# Minibinder substitutions against a DUF4252 domain-containing protein

The target is a DUF4252 domain-containing protein from a Saprospiraceae bacterium.

Target sequence: MYKIDHFWVLLLLMFSSFLACKDTFVTSDKNKTNLMSYGIPYSISAPDDVSITKIGSGSLADVSVKNQSGYDIQIFMGDAFTNDLTKLKQQKKESISANPFFVKIVEEYKNGFLYEKTTDDGKRTYDFVMVKILGDKEINFQCGNSKEFSEQEVKLMVKSVL

Starting binder: MSELKKKLIELYKELYNAQLSIPNDDESLELRIELIDAMEEIKELLKNADDSDDDKEAYRKLKKKVKKLVKKVKKESKKQHRR

Predicted starting complex, target first:
Amino acid sequence: MYKIDHFWVLLLLMFSSFLACKDTFVTSDKNKTNLMSYGIPYSISAPDDVSITKIGSGSLADVSVKNQSGYDIQIFMGDAFTNDLTKLKQQKKESISANPFFVKIVEEYKNGFLYEKTTDDGKRTYDFVMVKILGDKEINFQCGNSKEFSEQEVKLMVKSVL
Amino acid sequence: MSELKKKLIELYKELYNAQLSIPNDDESLELRIELIDAMEEIKELLKNADDSDDDKEAYRKLKKKVKKLVKKVKKESKKQHRR
């Protein structure tokens, strides 16, 4: 009876599962991505290999920042009609809570939230909203639409826009 | 602030929220452009609004356009599973 063989098989299965769960993007603090050329006066700690696309001109910007490893955020800059970040944050909380797929807020930040949703087939997925007021502009950050994100992937994306 | 300007800002905010509910994929690109164009049109009207009959008529046309765009956004939200 090969008891040692069963132990090594179980260990390899656990190791393989661990490696598969760790296949995500890496952000960079040293090489900040400057979004000024896309009309957003802000820099983010995105992965080094992102593609950036913009629509809009003048004072409005809809910017997507994504790579092939699963990083995907959508950024919208528009006019600010308030300088009250607490009020704006509360309005965002009410908006995400009103979505019929909303489950709960997972983590709260000074200027936003990480939250849990369900898919149509009952799986868990995660998203975030972060908001900034810079002068007369309001900037909104959220997940893109490329995939159903894990909580850890969303935590990394939140960290990248801090 | 005039009553017309308040109504225009309300339309802008409606478009702003609709923009945030649409995904950043190629299928939605044309709708995202339409929303941005409508928001720019409202901003241009806000610069010069003075409650004239011409400005009130422009508001009515914009309100009708915004209603149609929001309806398109609701259709797109059904396709995209959760925005």

All structures and outcomes here are computed predictions, and none is a laboratory measurement.

## The first and second helices

Trial 1. In the starting design, which serves as the template until a better one replaces it, Tyr12 of helix 1 packs against the target's Phe81 and hydrogen-bonds to the backbone of Asp79. What does Tyr12Asn do?

Result: Computed binding goes down sharply, and the binder has no reliable placement on the target. Asparagine can form hydrogen bonds, but probably lacks both the reach to meet Asp79 and the broad surface to cover Phe81.

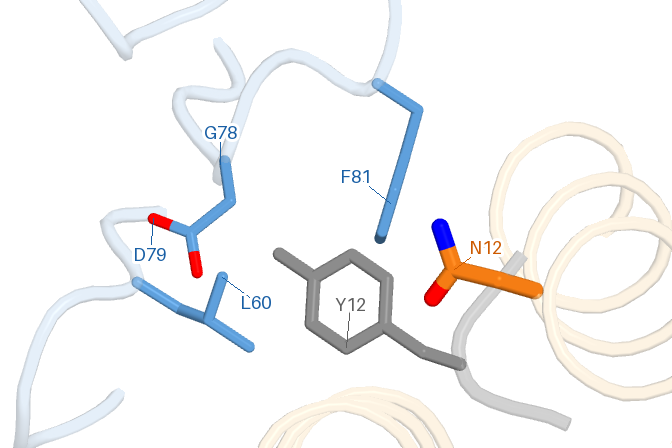
Tyr12Asn near the target's Asp79 and Phe81, with the old side chain gray, the new one orange and target residues blue. Only one of the repeated predictions is pictured each time, with dashes for its possible hydrogen bonds; the text counts only contacts that most of the models share.

Trial 2. Leu29, in helix 2, rests against the target's Ile55. How does the design respond to Leu29Asp?

Result: Computed binding is essentially unchanged, and the template stays. Aspartate only grazes Ile55, while the binder's Glu40 gains a hydrogen bond to the target's Ser59. The leucine contact seems peripheral, since even a charge is tolerated here.

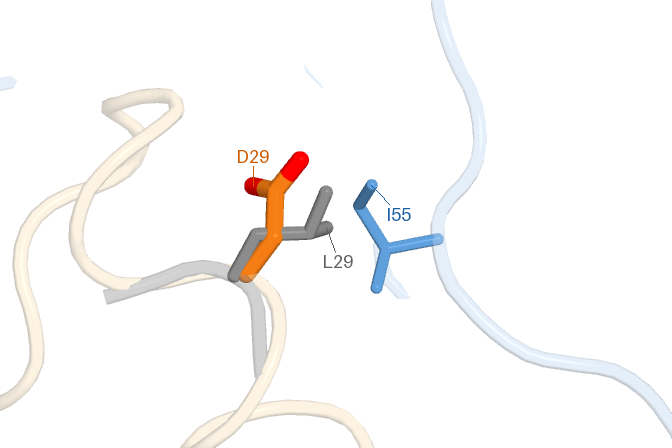
Leu29Asp beside the target's Ile55.

Trial 3. Ile36 of helix 2 sits among the target's Ile55, Gly56, Leu60 and Phe76. What follows from Ile36Gln?

Result: The variant is a much poorer predicted binder. Glutamine keeps only the contact with Leu60. This largely nonpolar patch likely suits a branched hydrocarbon better than an amide, which is costly to bury without hydrogen-bond partners.

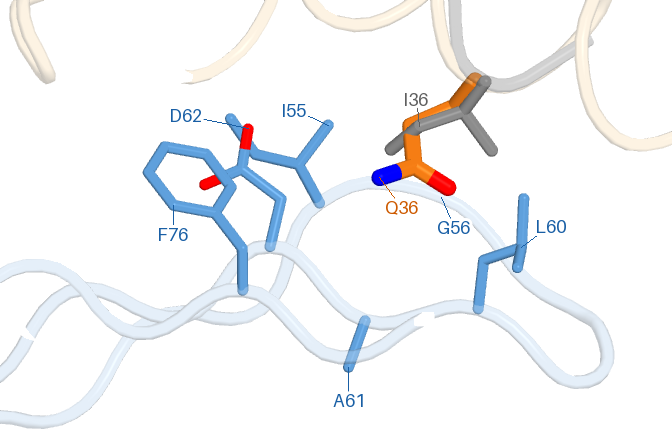
Ile36Gln with the target's Ile55, Gly56, Leu60 and Phe76.

Trial 4. Gln19, in helix 1, hydrogen-bonds to the target's Asp62 and lies against Phe76. What is the effect of Gln19Asn?

Result: Computed binding holds about level, so the template is retained. The shorter amide preserves both interactions, which probably explains the tolerance. Elsewhere, the binder's Ile36 gains contact with the target's Asp62, and its Asn24 loses a backbone hydrogen bond to the target's Lys66.

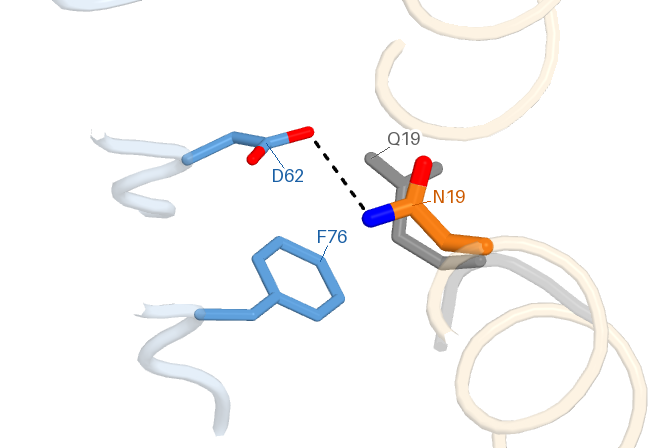
Gln19Asn next to the target's Asp62 and Phe76.

Trial 5. Met39 of helix 2 also leans on the target's Phe76. How does Met39Tyr fare?

Result: Computed binding goes down steeply, and no dependable bound arrangement emerges. Aromatic rings often pair well, but several binder side chains already surround Phe76. A flexible methionine may fit a space that cannot take a wide, rigid ring.

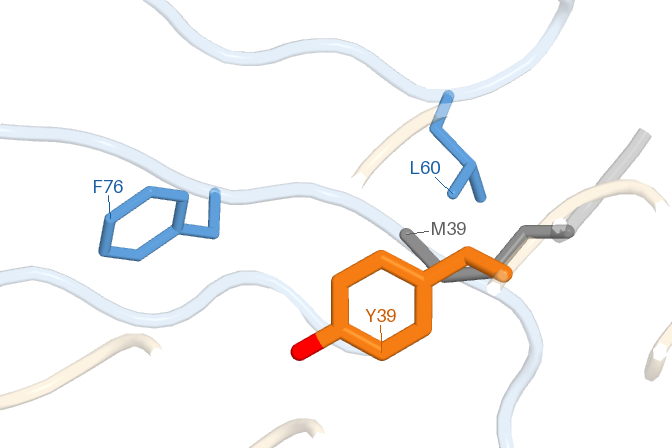
Met39Tyr near the target's Leu60 and Phe76.

Trial 6. Arg32, in helix 2, packs against the target's Ile55 and forms a salt bridge with Asp62. What happens with Arg32Leu?

Result: This is a far poorer predicted binder, with its position on the target left uncertain. Leucine could in principle pack against Ile55, but it offers nothing to the negative charge of Asp62. Losing that pairing is a plausible cause.

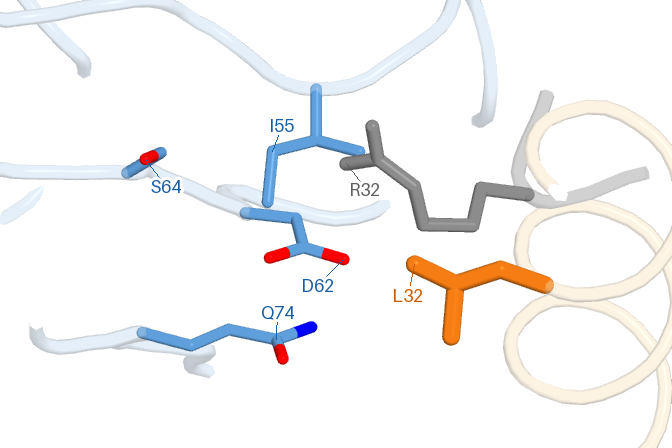
Arg32Leu with the target's Ile55, Asp62, Ser64 and Gln74.

## Around the target's Leu60, Asn140 and Asn99

Trial 7. Glu40 of helix 2 lies against the target's Leu60. What comes of the charge reversal Glu40Lys?

Result: Computed binding goes down by a wide margin, and the complex cannot be modelled with confidence. Lysine is long enough for similar packing, so the missing carboxylate may matter, perhaps as a partner for the target's loop around Ser59 or the binder's own Lys43.

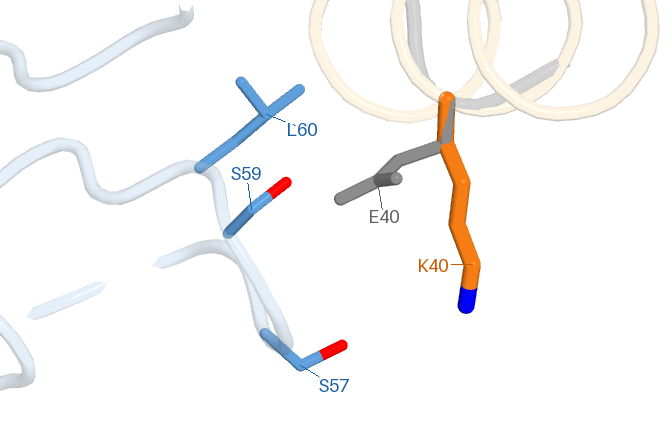
Glu40Lys, with the variant laid onto the template's pose, near the target's Ser57, Ser59 and Leu60.

Trial 8. Leu20, in helix 1, packs against the target's Phe76 and Asn140, and its backbone hydrogen-bonds to Gln142. How does Leu20Met compare?

Result: The variant is a much poorer predicted binder. Methionine keeps all these interactions and adds packing against Gln142, though the binder's Asn24 loses its hydrogen bond to the backbone of the target's Asn145. The contacts do not readily explain so large a drop, but leucine's branched shape may matter.

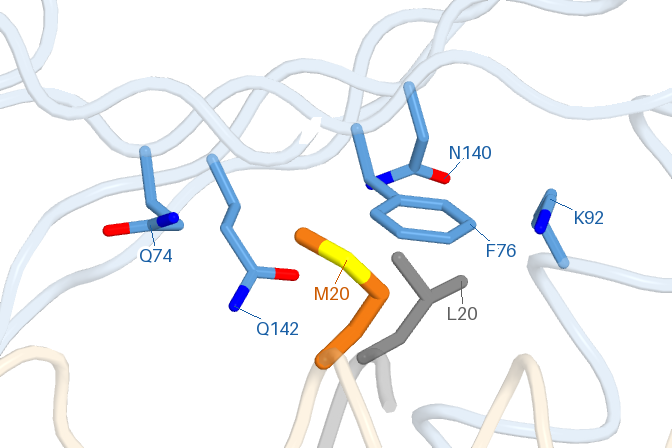
Leu20Met among the target's Phe76, Asn140 and Gln142.

Trial 9. The template still has Glu40 against the target's Leu60. What does the smaller, neutral side chain of Glu40Ser do?

Result: Computed binding goes down heavily. Serine hardly reaches Leu60, and the binder's Arg32 loses its packing against the target's Ile55. Serine gives up length and negative charge, whereas lysine retains length, so the two trials together suggest a need for the carboxylate.

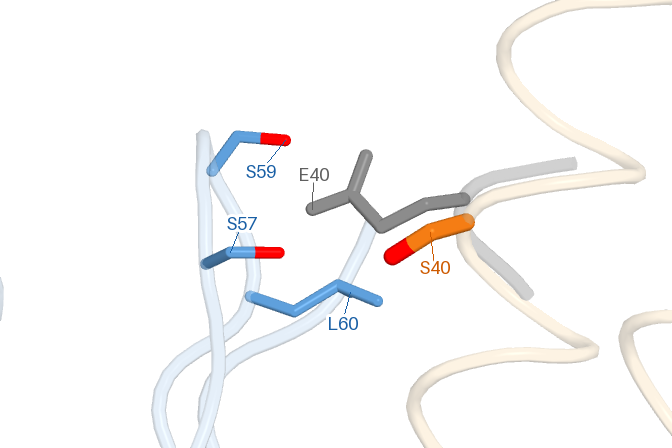
Glu40Ser beside the target's Ser57, Ser59 and Leu60.

Trial 10. Arg83, at the binder's C-terminus, makes no persistent contact with the target. What is the effect of Arg83Met?

Result: Computed binding stays roughly where it was, and the substitution is not carried forward. Methionine just brushes the target's Asn99 and Pro100, probably too lightly to anchor a loose chain end.

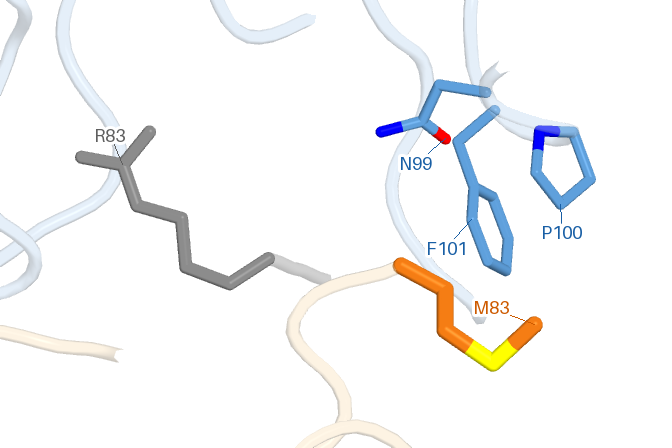
Arg83Met, with the old binder laid onto the new pose, near the target's Asn99, Pro100 and Phe101.

Trial 11. The binder's Leu20 still packs against the target's Phe76 and Asn140, with a backbone hydrogen bond to Gln142. How does Leu20Asp fare?

Result: It is a far poorer predicted binder and has no trustworthy pose. Aspartate would put a charge beside an aromatic ring and remove nonpolar surface. Since methionine also does badly, the site seems to need leucine's particular shape as well as its hydrophobicity.

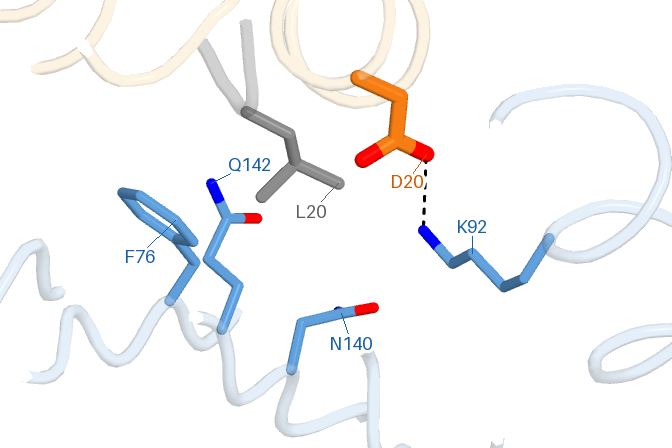
Leu20Asp near the target's Phe76, Asn140 and Gln142.

## The connecting loop and the first helix

Trial 12. Pro23, in the loop between helices 1 and 2, rests on the target's Asn145. What follows from Pro23Gly?

Result: Computed binding goes up, and this variant becomes the template. Glycine itself only skims the target's Gln74 and Asn145. However, the binder's Asn24 gains a backbone hydrogen bond to Gln74, and its Ile33 now packs against the target's Ile55. Proline restricts the backbone, so glycine may free the loop and let its neighbors settle more closely.

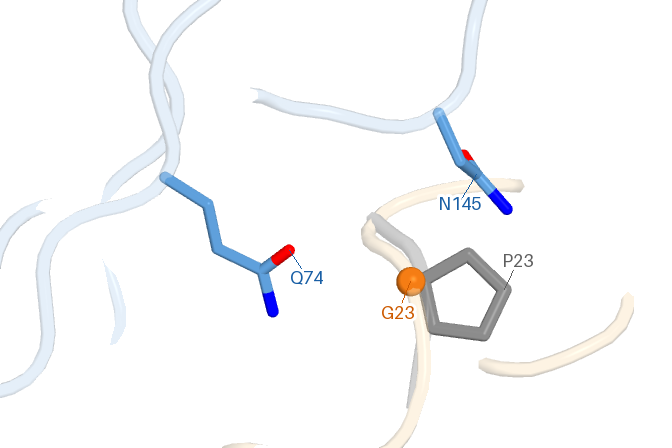
Pro23Gly beside the target's Gln74 and Asn145.

Trial 13. In the template carrying Gly23, Tyr16 of helix 1 packs against the target's Phe76 and Glu138 and hydrogen-bonds to Glu138. What does Tyr16Met do?

Result: The variant is a better predicted binder and takes over as the template. Methionine keeps both packing contacts without the hydrogen bond. The binder's Asn17 now meets the target's Ser95, and Leu20 moves from the target's Asn140 to Val129 and Gln142. The binder's Ile22 and Asn24 lose hydrogen bonds to the target's Gln74 and Ser64, respectively. A slimmer side chain may let helix 1 sit more snugly, outweighing these losses.

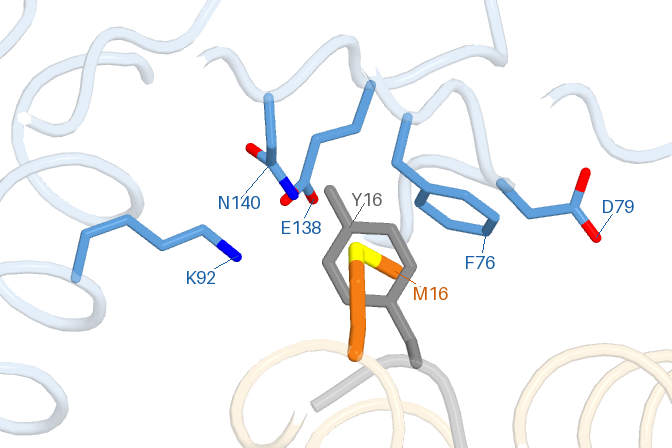
Tyr16Met with the target's Phe76, Glu138 and Asn140.

## The third and second helices

Trial 14. In the template with Met16 and Gly23, His81 of helix 3 packs against the target's Phe101 and Lys117. It also hydrogen-bonds to Lys117 and, backbone to backbone, to Asp120. How does His81Tyr compare?

Result: Computed binding is about the same, and the template keeps histidine. Tyrosine preserves these interactions and also touches the target's Thr119, while the binder's Arg82 gains packing against Asp120. Either polar ring appears to serve, and the added contacts bring no clear benefit.

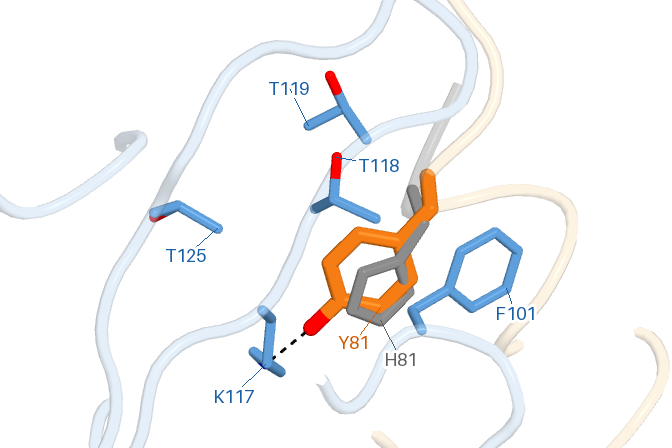
His81Tyr near the target's Phe101, Lys117 and Thr119.

Trial 15. The binder's Arg32 now packs against the target's Ile55 and Gln74, forms a salt bridge with Asp62 and hydrogen-bonds to Gln142. What happens with Arg32Tyr?

Result: Computed binding goes down drastically, and the binder's placement becomes unreliable. Tyrosine offers bulk and a hydroxyl but, like leucine, no positive charge. Both outcomes suggest that arginine's pairing with Asp62 is central.

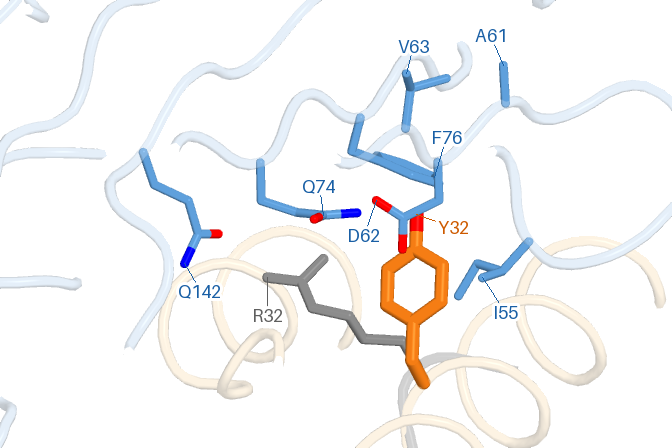
Arg32Tyr, with the variant laid onto the template's pose, near the target's Ile55, Asp62, Gln74 and Gln142.

Trial 16. Leu46 of helix 2 lies against the target's Phe81 in the current template. What is the effect of Leu46Ile?

Result: Computed binding shows no real change, so leucine stays. Isoleucine also packs against Phe81, suggesting that this spot accepts either branching pattern.

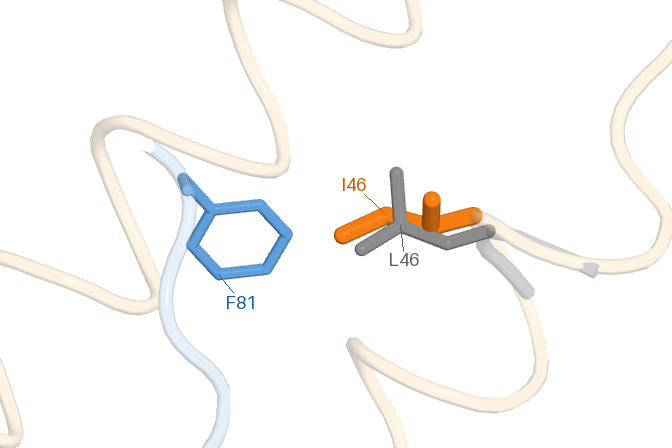
Leu46Ile beside the target's Phe81.

## The whole interface

The best design overall carries Pro23Gly and Tyr16Met. It is a far better predicted binder than the starting design, and its interface is modelled with confidence.

Final binder: MSELKKKLIELYKELMNAQLSIGNDDESLELRIELIDAMEEIKELLKNADDSDDDKEAYRKLKKKVKKLVKKVKKESKKQHRR

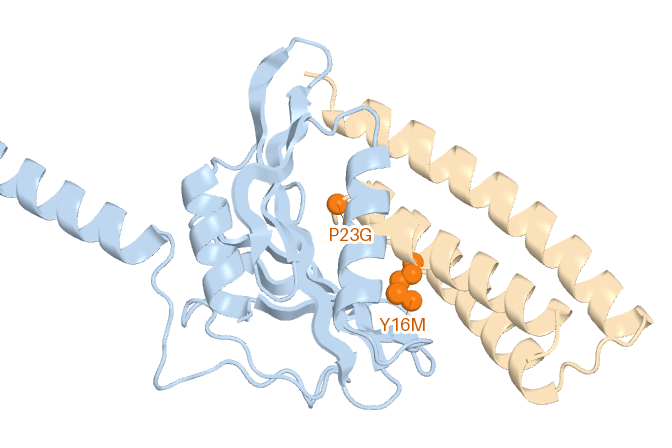
The final complex, with the target pale blue, the binder pale orange and the Tyr16Met and Pro23Gly positions marked by orange spheres.

The predictions favor closely fitting nonpolar side chains on the target's strands: branched Ile36 over Ile55, Leu60 and Phe76, flexible Met16 and Met39 against Phe76, and Leu20 against Val129 and Gln142. Around this core, they favor positive Arg32 opposite the target's Asp62, negative Glu40 beside Ser59 and Leu60, and aromatic Tyr12 spanning Asp79 and Phe81. They also prefer glycine to proline at binder position 23, next to Asn24, which hydrogen-bonds to the target's Asp72, Gln74 and Asn145.

Binder positions 19, 29, 46, 81 and 83 tolerate the substitutions tried, without predicted gain. The changes the predictions disfavor are a short polar residue at 12, aspartate or even methionine at 20, a polar amide at 36, a bulky ring at 39, and loss of the original charge at 32 or 40.